Student: What is the target, and where does the binder sit?

Tutor: It is a winged helix-turn-helix transcriptional regulator from Bacteroides, possibly just one domain of it. The site spans helices and neighbouring loops, mixing hydrophobic side chains with lysines. Nothing here is measured in a lab: structures and outcomes alike are computed predictions.

Student: The binder is a nanobody, and both chains are numbered sequentially.

Target: MFTVIFKRGISIKNDTVNDTVNSKEQEVLNIIKQYPGLNSSKIAGLIGKSVPTAKRYLNSLVKLGLIEFRGAQKTGGYYLV

Starting design: QVQLQESGGGLVQPGGSLRLSCSASGSGFIFARMGWYRQALGKQRELVANIYRLGITNYIDSVKGRFTISRDNAKNMVYLQMNSLKPEDTAVYFCNALAFEYGSDSPPEDYWGQGTQVTVSS

Backbone model:
């Protein structure tokens, strides 16, 4: 599955290495792929991190253009772009 | 709604082993973290071990090397293998889960089982 957007230097055949996305951010991407529409609190619970830590990963992925938040703050969630 | 059901408690001699199991049910729920707490008579409930859906584990120091937590995400089961049991491990063991309903705007909440007694006595 190639829903993770190709970046310079990323190899898709061995998806365990992504020079623009660290291993924690890759876990968050995988969660969003499996469960579109989760908010930051639910993602934090799945990865075993605090909400602020999860938001930091999410913000990084948003800045990279890999995910986006959709909907109202209370009822919305994260989706792959 | 969510239901947690423990099994595997009992009476065992010091040095013995027990395996606790907990089945979590709840249509549409995702169980983000599952684990075990224990409460000895006259004491506060304390964490024993927990495990996140992605496999990250935590243990209190007094059980490290003796207890092993694992989970089966397909069956929504969590297990506690308790080896080298000591009298001080005697307690009611409660299954716990942090869970949320997929598609709901409700936050994750903690759910608890009824508890299963573990008694380590000669």
């Amino acid at each position: 599955m190639f829903t993770v957007i190709f970046k310079r230097g990323i190899s898709i055949k061995n998806d365990t290495v992504n020079d623009t996305v660290n291993s924690k951010e890759q876990e968050v991407l995988n969660i969003i792929k499996q469960y579109p529409g989760l908010n930051s609190s639910k993602i934090a619970g799945l990865i075993g991190k605090s909400v602020p830590t999860a938001k930091r990963y999410l913000n990084s992925l948003v800045k990279l253009g890999l995910i986006e938040f959709r909907g109202a703050q209370k009822t919305g969630g994260y989706y792959l772009v | 709604q969510v239901q947690l059901q423990e099994s595997g408690g009992g009476l065992v001699q010091p040095g013995g082993s027990l395996r606790l199991s907990c089945s979590a049910s709840g249509s549409g729920f995702i169980f983000a973290r599952m684990g075990w707490y224990r409460q000895a008579l006259g004491k506060q409930r304390e964490l024993v071990a927990n495990i996140y859906r992605l496999g990250i584990t935590n243990y209190i120091d007094s059980v490290k090397g003796r207890f092993t937590i694992s989970r089966d995400n397909a069956k929504n089961m969590v297990y506690l293998q308790m080896n080298s049991l000591k009298p001080e491990d005697t307690a009611v063991y409660f299954c716990n889960a942090l869970a949320f309903e997929y598609g709901s705007d409700s936050p994750p909440e903690d759910y608890w089982g009824q508890g299963t007694q573990v008694t380590v006595s000669s």

What does the binder substitution Phe100Trp do?

Tutor: The modelled interaction gets much weaker. In CDR3, Phe100 rests against the target's Leu38, Lys42 and Leu46, but with tryptophan no reliable pose emerges. The larger ring may not fit there. The starting sequence remains the working design.

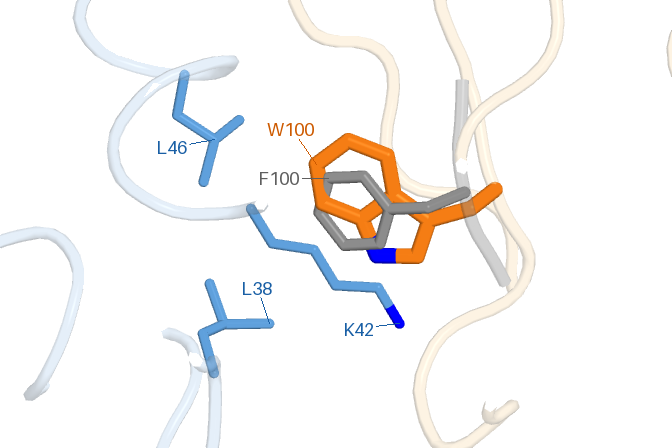
Phe100Trp beside the target's Leu38, Lys42 and Leu46, with the old side chain gray, the new one orange and target residues blue. In every panel, a dashed line is a polar contact in that particular model; the description keeps to bonds found in a majority of the models.

Student: What about Ile30Ala/Tyr102Asn?

Tutor: This candidate is also far weaker in the model, and its placement is uncertain. Ile30 in CDR1 and Tyr102 in CDR3 both lie against the target's Tyr35. Tyr102 also meets Leu38 and hydrogen-bonds to the Pro36 backbone. Shrinking both probably strips hydrophobic cover from this loop.

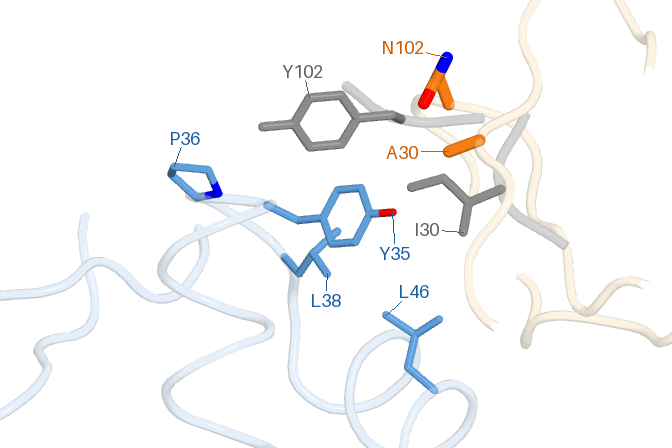
Ile30Ala/Tyr102Asn near the target's Tyr35, Pro36 and Leu38.

Student: And Tyr52Gly/Ser106Thr?

Tutor: The predicted interaction weakens sharply, leaving no dependable pose. Tyr52 in CDR2 covers the target's Gly48, and glycine has no ring to offer. Ser106 in CDR3 bonds to the target's Lys42 through its backbone, which threonine could in principle still do.

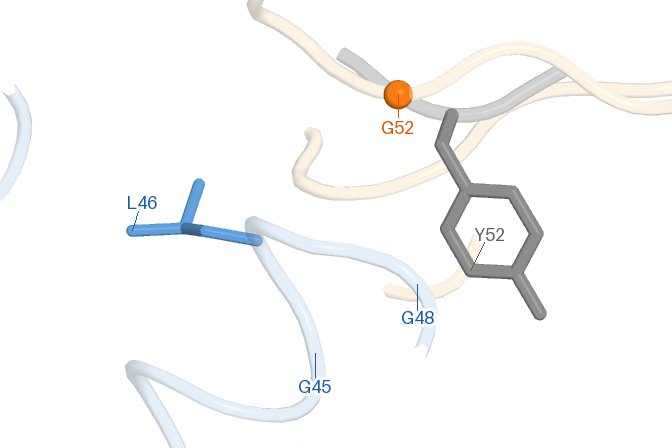
Tyr52Gly by the target's Gly45, Leu46 and Gly48.

Student: How does Ile30Thr/Phe100Asn fare?

Tutor: Much weaker, as modelled, with no trustworthy pose. Polar groups replace the hydrophobic ones facing the target's Tyr35, Leu38 and Leu46, likely a poor match, though either substitution could be responsible.

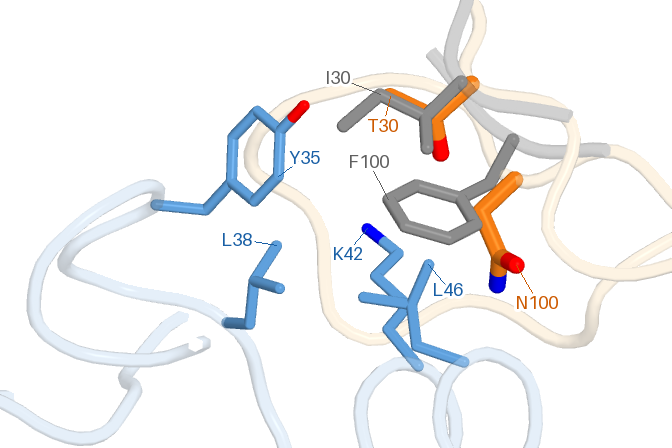
Ile30Thr/Phe100Asn laid onto the earlier design's pose, near the target's Tyr35, Leu38, Lys42 and Leu46.

Student: What happens with Tyr52Gly/Asp105Leu?

Tutor: The modelled interaction gets weaker. The ring over the target's Gly48 is gone again, and leucine replaces the CDR3 aspartate that touches the target's Thr75. The pose is too uncertain to show what leucine does.

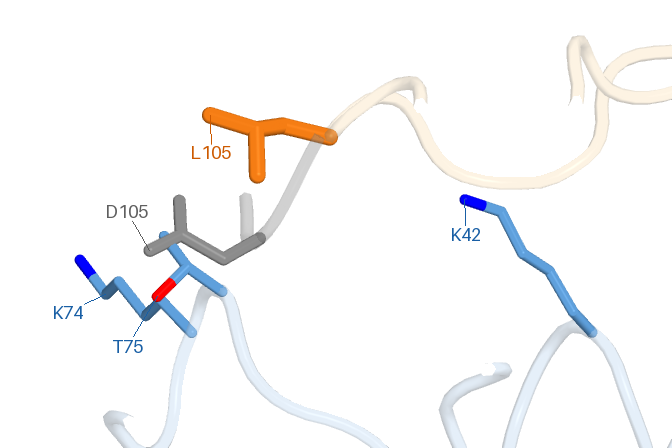
Asp105Leu near the target's Lys42, Lys74 and Thr75.

Student: What about Tyr102Arg/Asp105Ser?

Tutor: Predicted strength stays about level. Arg102 still lies along the target's Tyr35, perhaps using its long aliphatic stem, but gives up Leu38 and the bond to Pro36. Ser105 only grazes Thr75 and its surroundings. The binder's Pro108 picks up the target's Ser41, while its Leu54 leaves Glu27. The working design stays.

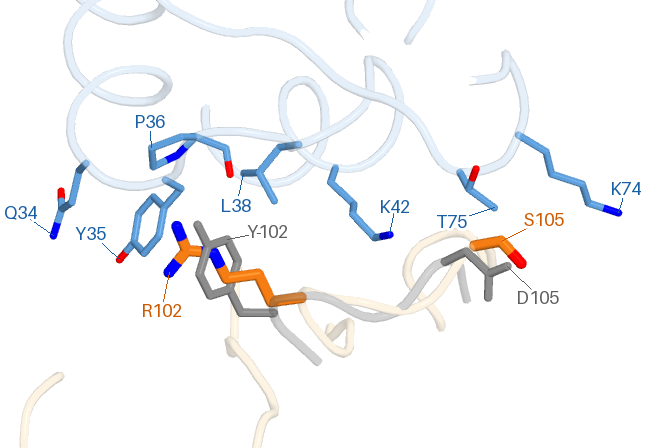
Tyr102Arg/Asp105Ser with the target's Tyr35, Pro36, Leu38 and Thr75.

Student: And Ile30Ser/Ser106Asn?

Tutor: A large weakening is predicted, and the binder finds no convincing position. Serine is probably too small and polar to stand in for isoleucine against the target's Tyr35, but Asn106 could contribute too.

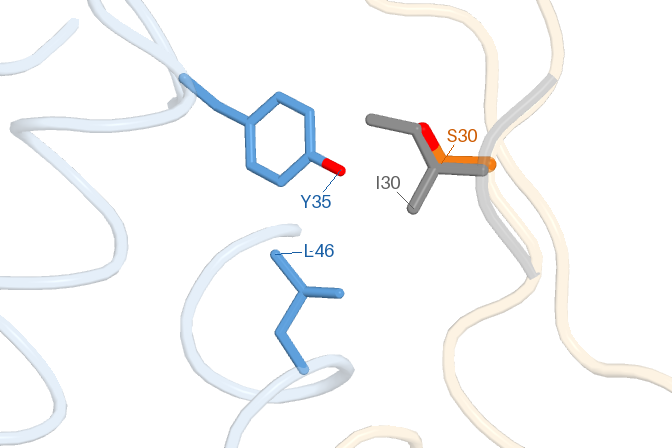
Ile30Ser laid onto the earlier design's pose, near the target's Tyr35 and Leu46.

Student: How about Ile30Val/Leu54Lys?

Tutor: The model gives a weaker interaction and an unreliable pose. Leu54 in CDR2 touches the target's Glu27, Ile31 and Ile47. Lysine might pair with the glutamate, but would bring charge beside two isoleucines. Valine also shortens the side chain facing Tyr35.

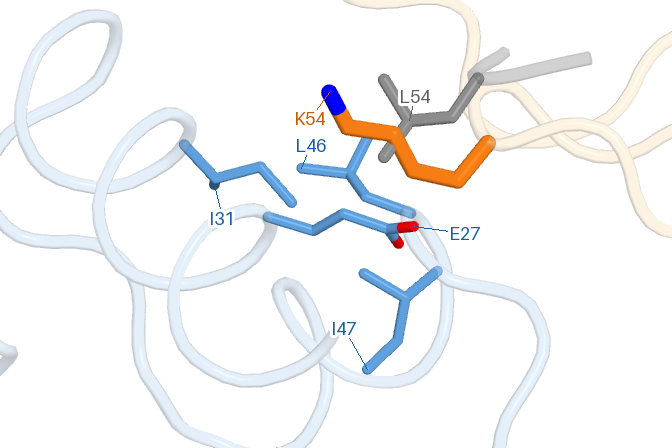
Leu54Lys among the target's Glu27, Ile31 and Ile47.

Student: What does Leu54Ala/Asp105Gln do?

Tutor: The modelled interaction gets stronger, and this becomes the working design. Ala54 keeps the target's Ile47, gives up Glu27 and Ile31, and forms a backbone-to-backbone hydrogen bond with Leu46. A small side chain may let the main chains approach. Gln105 still touches Thr75, while the binder's Ala32 loses Gly45. Neither substitution can be credited alone.

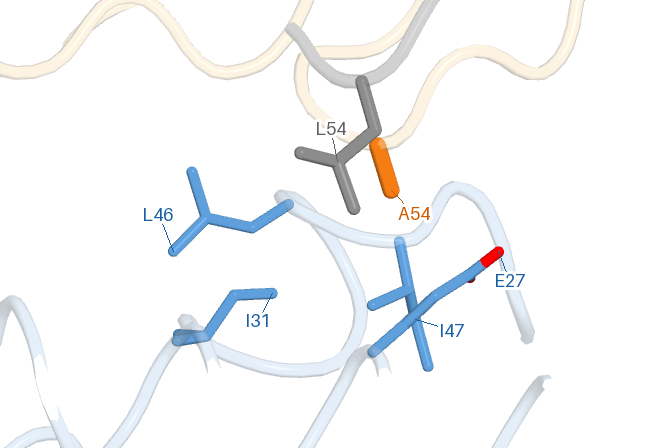
Leu54Ala with the target's Glu27, Ile31, Leu46 and Ile47.

Student: And Tyr52Phe/Ser106His?

Tutor: The predicted interaction hardly changes, so the pair is not kept. Phe52 covers the target's Gly48 and touches Ile47, suggesting the hydroxyl is dispensable. His106 retains the backbone bond to Lys42.

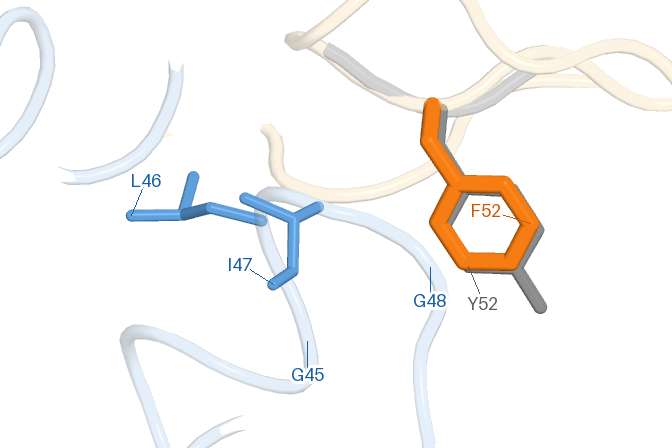
Tyr52Phe beside the target's Ile47 and Gly48.

Student: What about Tyr52Glu/Tyr102Phe?

Tutor: Here the modelled interaction falls off steeply, without a credible pose. Glutamate puts a charge where a ring lay over the target's Gly48. Phe102 lacks the hydroxyl that presumably bonds to Pro36, though the Arg102 candidate lost that bond at little overall cost, so Glu52 is the likelier cause.

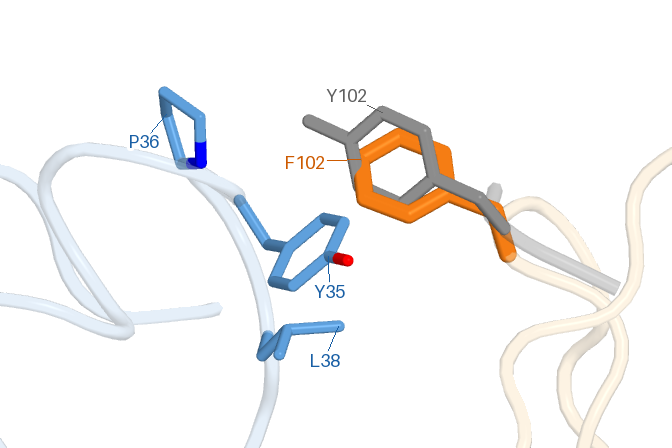
Tyr102Phe near the target's Tyr35, Pro36 and Leu38.

Student: How does Ile30Leu/Tyr52Lys turn out?

Tutor: Far weaker in the prediction, with the placement unresolved. Lysine also trades the ring over the target's Gly48 for a charge, and leucine changes the branching next to Tyr35. Either might matter.

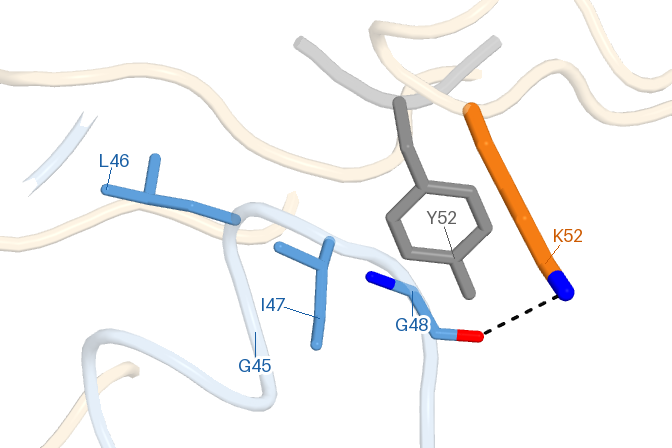
Tyr52Lys by the target's Leu46, Ile47 and Gly48.

Student: And Ile30Met by itself?

Tutor: The modelled interaction gets much weaker, and no reliable pose remains. Methionine is hydrophobic too, so this single substitution suggests that isoleucine's compact, branched shape matters beside the target's Tyr35.

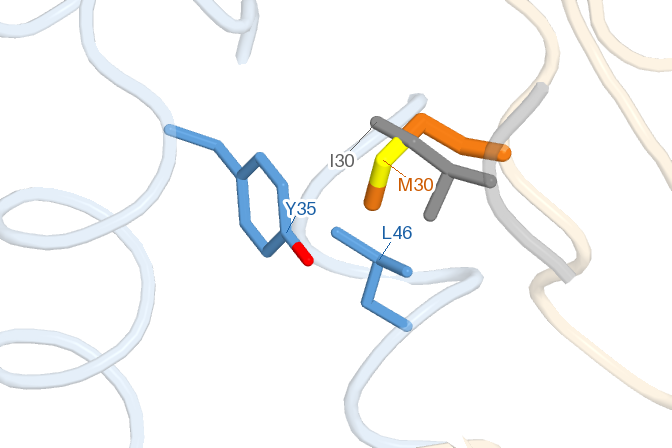
Ile30Met near the target's Tyr35 and Leu46.

Student: What does Pro108Met do?

Tutor: It makes the predicted interaction much stronger and joins the working design. Pro108 in CDR3 by now only brushes the target's Lys42, whereas methionine lies against both Lys42 and Gly45. Its reach may suit the exposed helix surface, and removing proline may free the loop. The binder's Gln105 gains a hydrogen bond to the target's Thr75 backbone, although its Ile56 loses packing against Lys49.

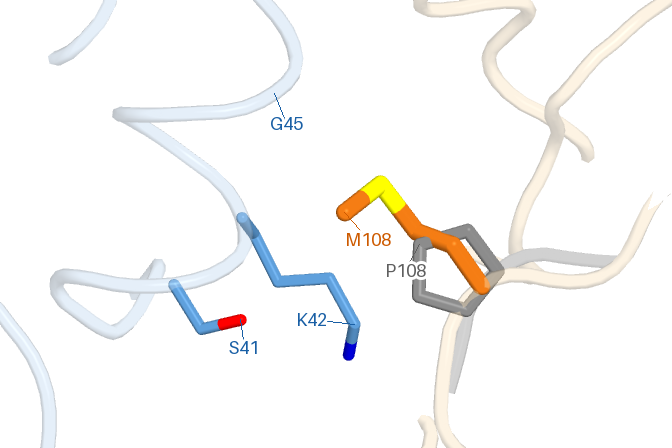
Pro108Met with the target's Ser41, Lys42 and Gly45.

Student: What about Arg53Phe/Ile56Thr?

Tutor: The interaction strengthens in the model, and both CDR2 substitutions are carried forward. Arg53 touches the target's Tyr35 and Leu46 and hydrogen-bonds to Tyr35. Phe53 loses that bond but keeps both neighbours, adding Ile31 and a backbone-to-backbone bond with Leu46. A ring plausibly suits this hydrophobic patch. Position 56 is peripheral before and after, though its share is not isolated.

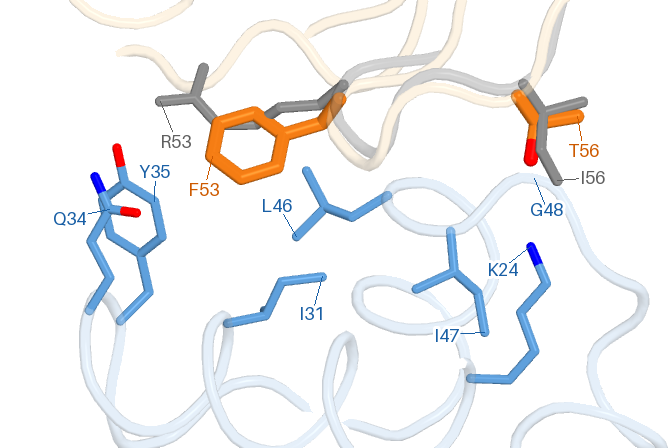
Arg53Phe/Ile56Thr near the target's Ile31, Tyr35, Leu46 and Ile47.

Student: And Met108Leu?

Tutor: Modelled strength is essentially unchanged, and methionine stays. Leucine keeps the target's Lys42 but not Gly45, and the Gln105 bond to Thr75 disappears. Those two contacts therefore seem inessential, and may not explain methionine's earlier gain.

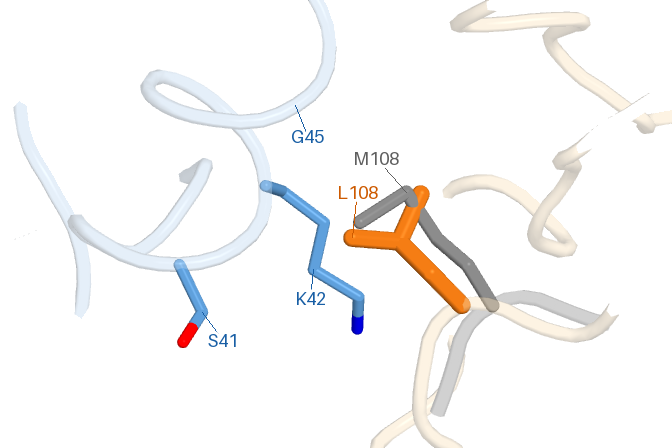
Met108Leu beside the target's Lys42 and Gly45.

Student: How does Phe53Met/Thr56Trp fare?

Tutor: The predicted interaction becomes far weaker. Met53 holds the target's Tyr35 and Leu46 but loses Ile31 and the backbone bond. Trp56 only skims Lys24, Ile47 and Lys49 despite its bulk, and the Gln105 bond to Thr75 goes. Losing the ring at 53 may hurt, but tryptophan could share the blame.

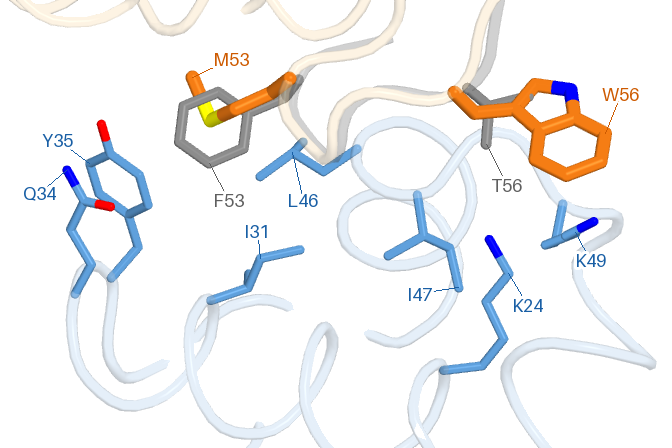
Phe53Met/Thr56Trp near the target's Ile31, Tyr35, Leu46 and Ile47.

Student: What about Ile30Met/Tyr52Leu?

Tutor: The modelled interaction gets weaker. Met30 reaches the target's Tyr35 and Leu46, while Leu52 keeps Gly48 but loses Ile47. The binder's Phe53 and Ala54 both lose their backbone bonds to Leu46, and Ala54 leaves Ile47, suggesting that CDR2 is dislodged.

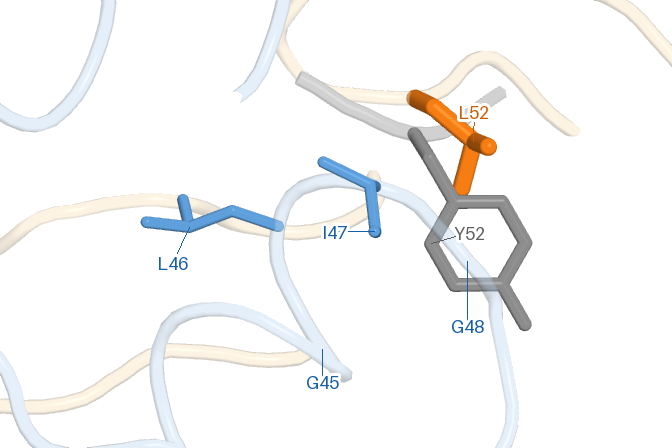
Tyr52Leu by the target's Leu46, Ile47 and Gly48.

Student: Which design comes out best overall?

Tutor: The one carrying Arg53Phe/Leu54Ala/Ile56Thr/Asp105Gln/Pro108Met. Its modelled interaction is far stronger than at the start, and its interface is confidently predicted.

Final design: QVQLQESGGGLVQPGGSLRLSCSASGSGFIFARMGWYRQALGKQRELVANIYFAGTTNYIDSVKGRFTISRDNAKNMVYLQMNSLKPEDTAVYFCNALAFEYGSQSPMEDYWGQGTQVTVSS

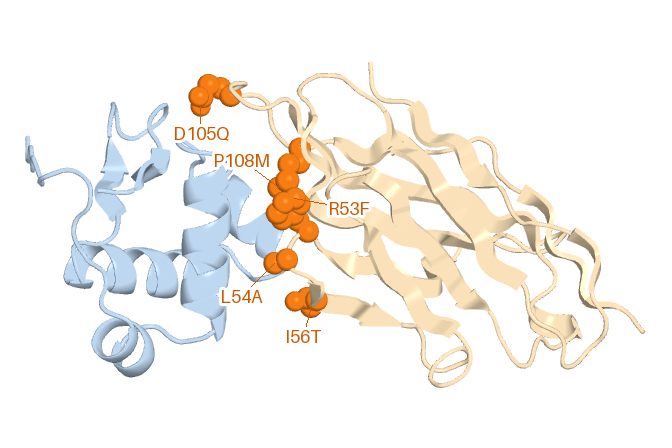
The final complex, with the target pale blue, the binder pale orange and side chains that differ from the start as orange spheres.

Student: So what does this target want from a binder?

Tutor: The predictions favor hydrophobic cover over the target's Ile31, Tyr35, Leu38 and Leu46, supplied by the binder's Ile30, Phe53, Phe100 and Tyr102, though arginine at 102 is tolerated in one pairing. They favor an aromatic ring at 52 over Gly48, and methionine or leucine at 108 against Lys42. On evidence from paired substitutions, they also favor a small residue at 54, with the CDR2 backbone bonded to Leu46, and glutamine at 105 beside Thr75.

Tryptophan at 100 and methionine at 30 are best avoided, as each alone greatly weakens the modelled interaction. With less certainty, the same goes for other replacements of Ile30, non-aromatic residues at 52, asparagine at 100 or 102, lysine at 54, and Met53 together with Trp56.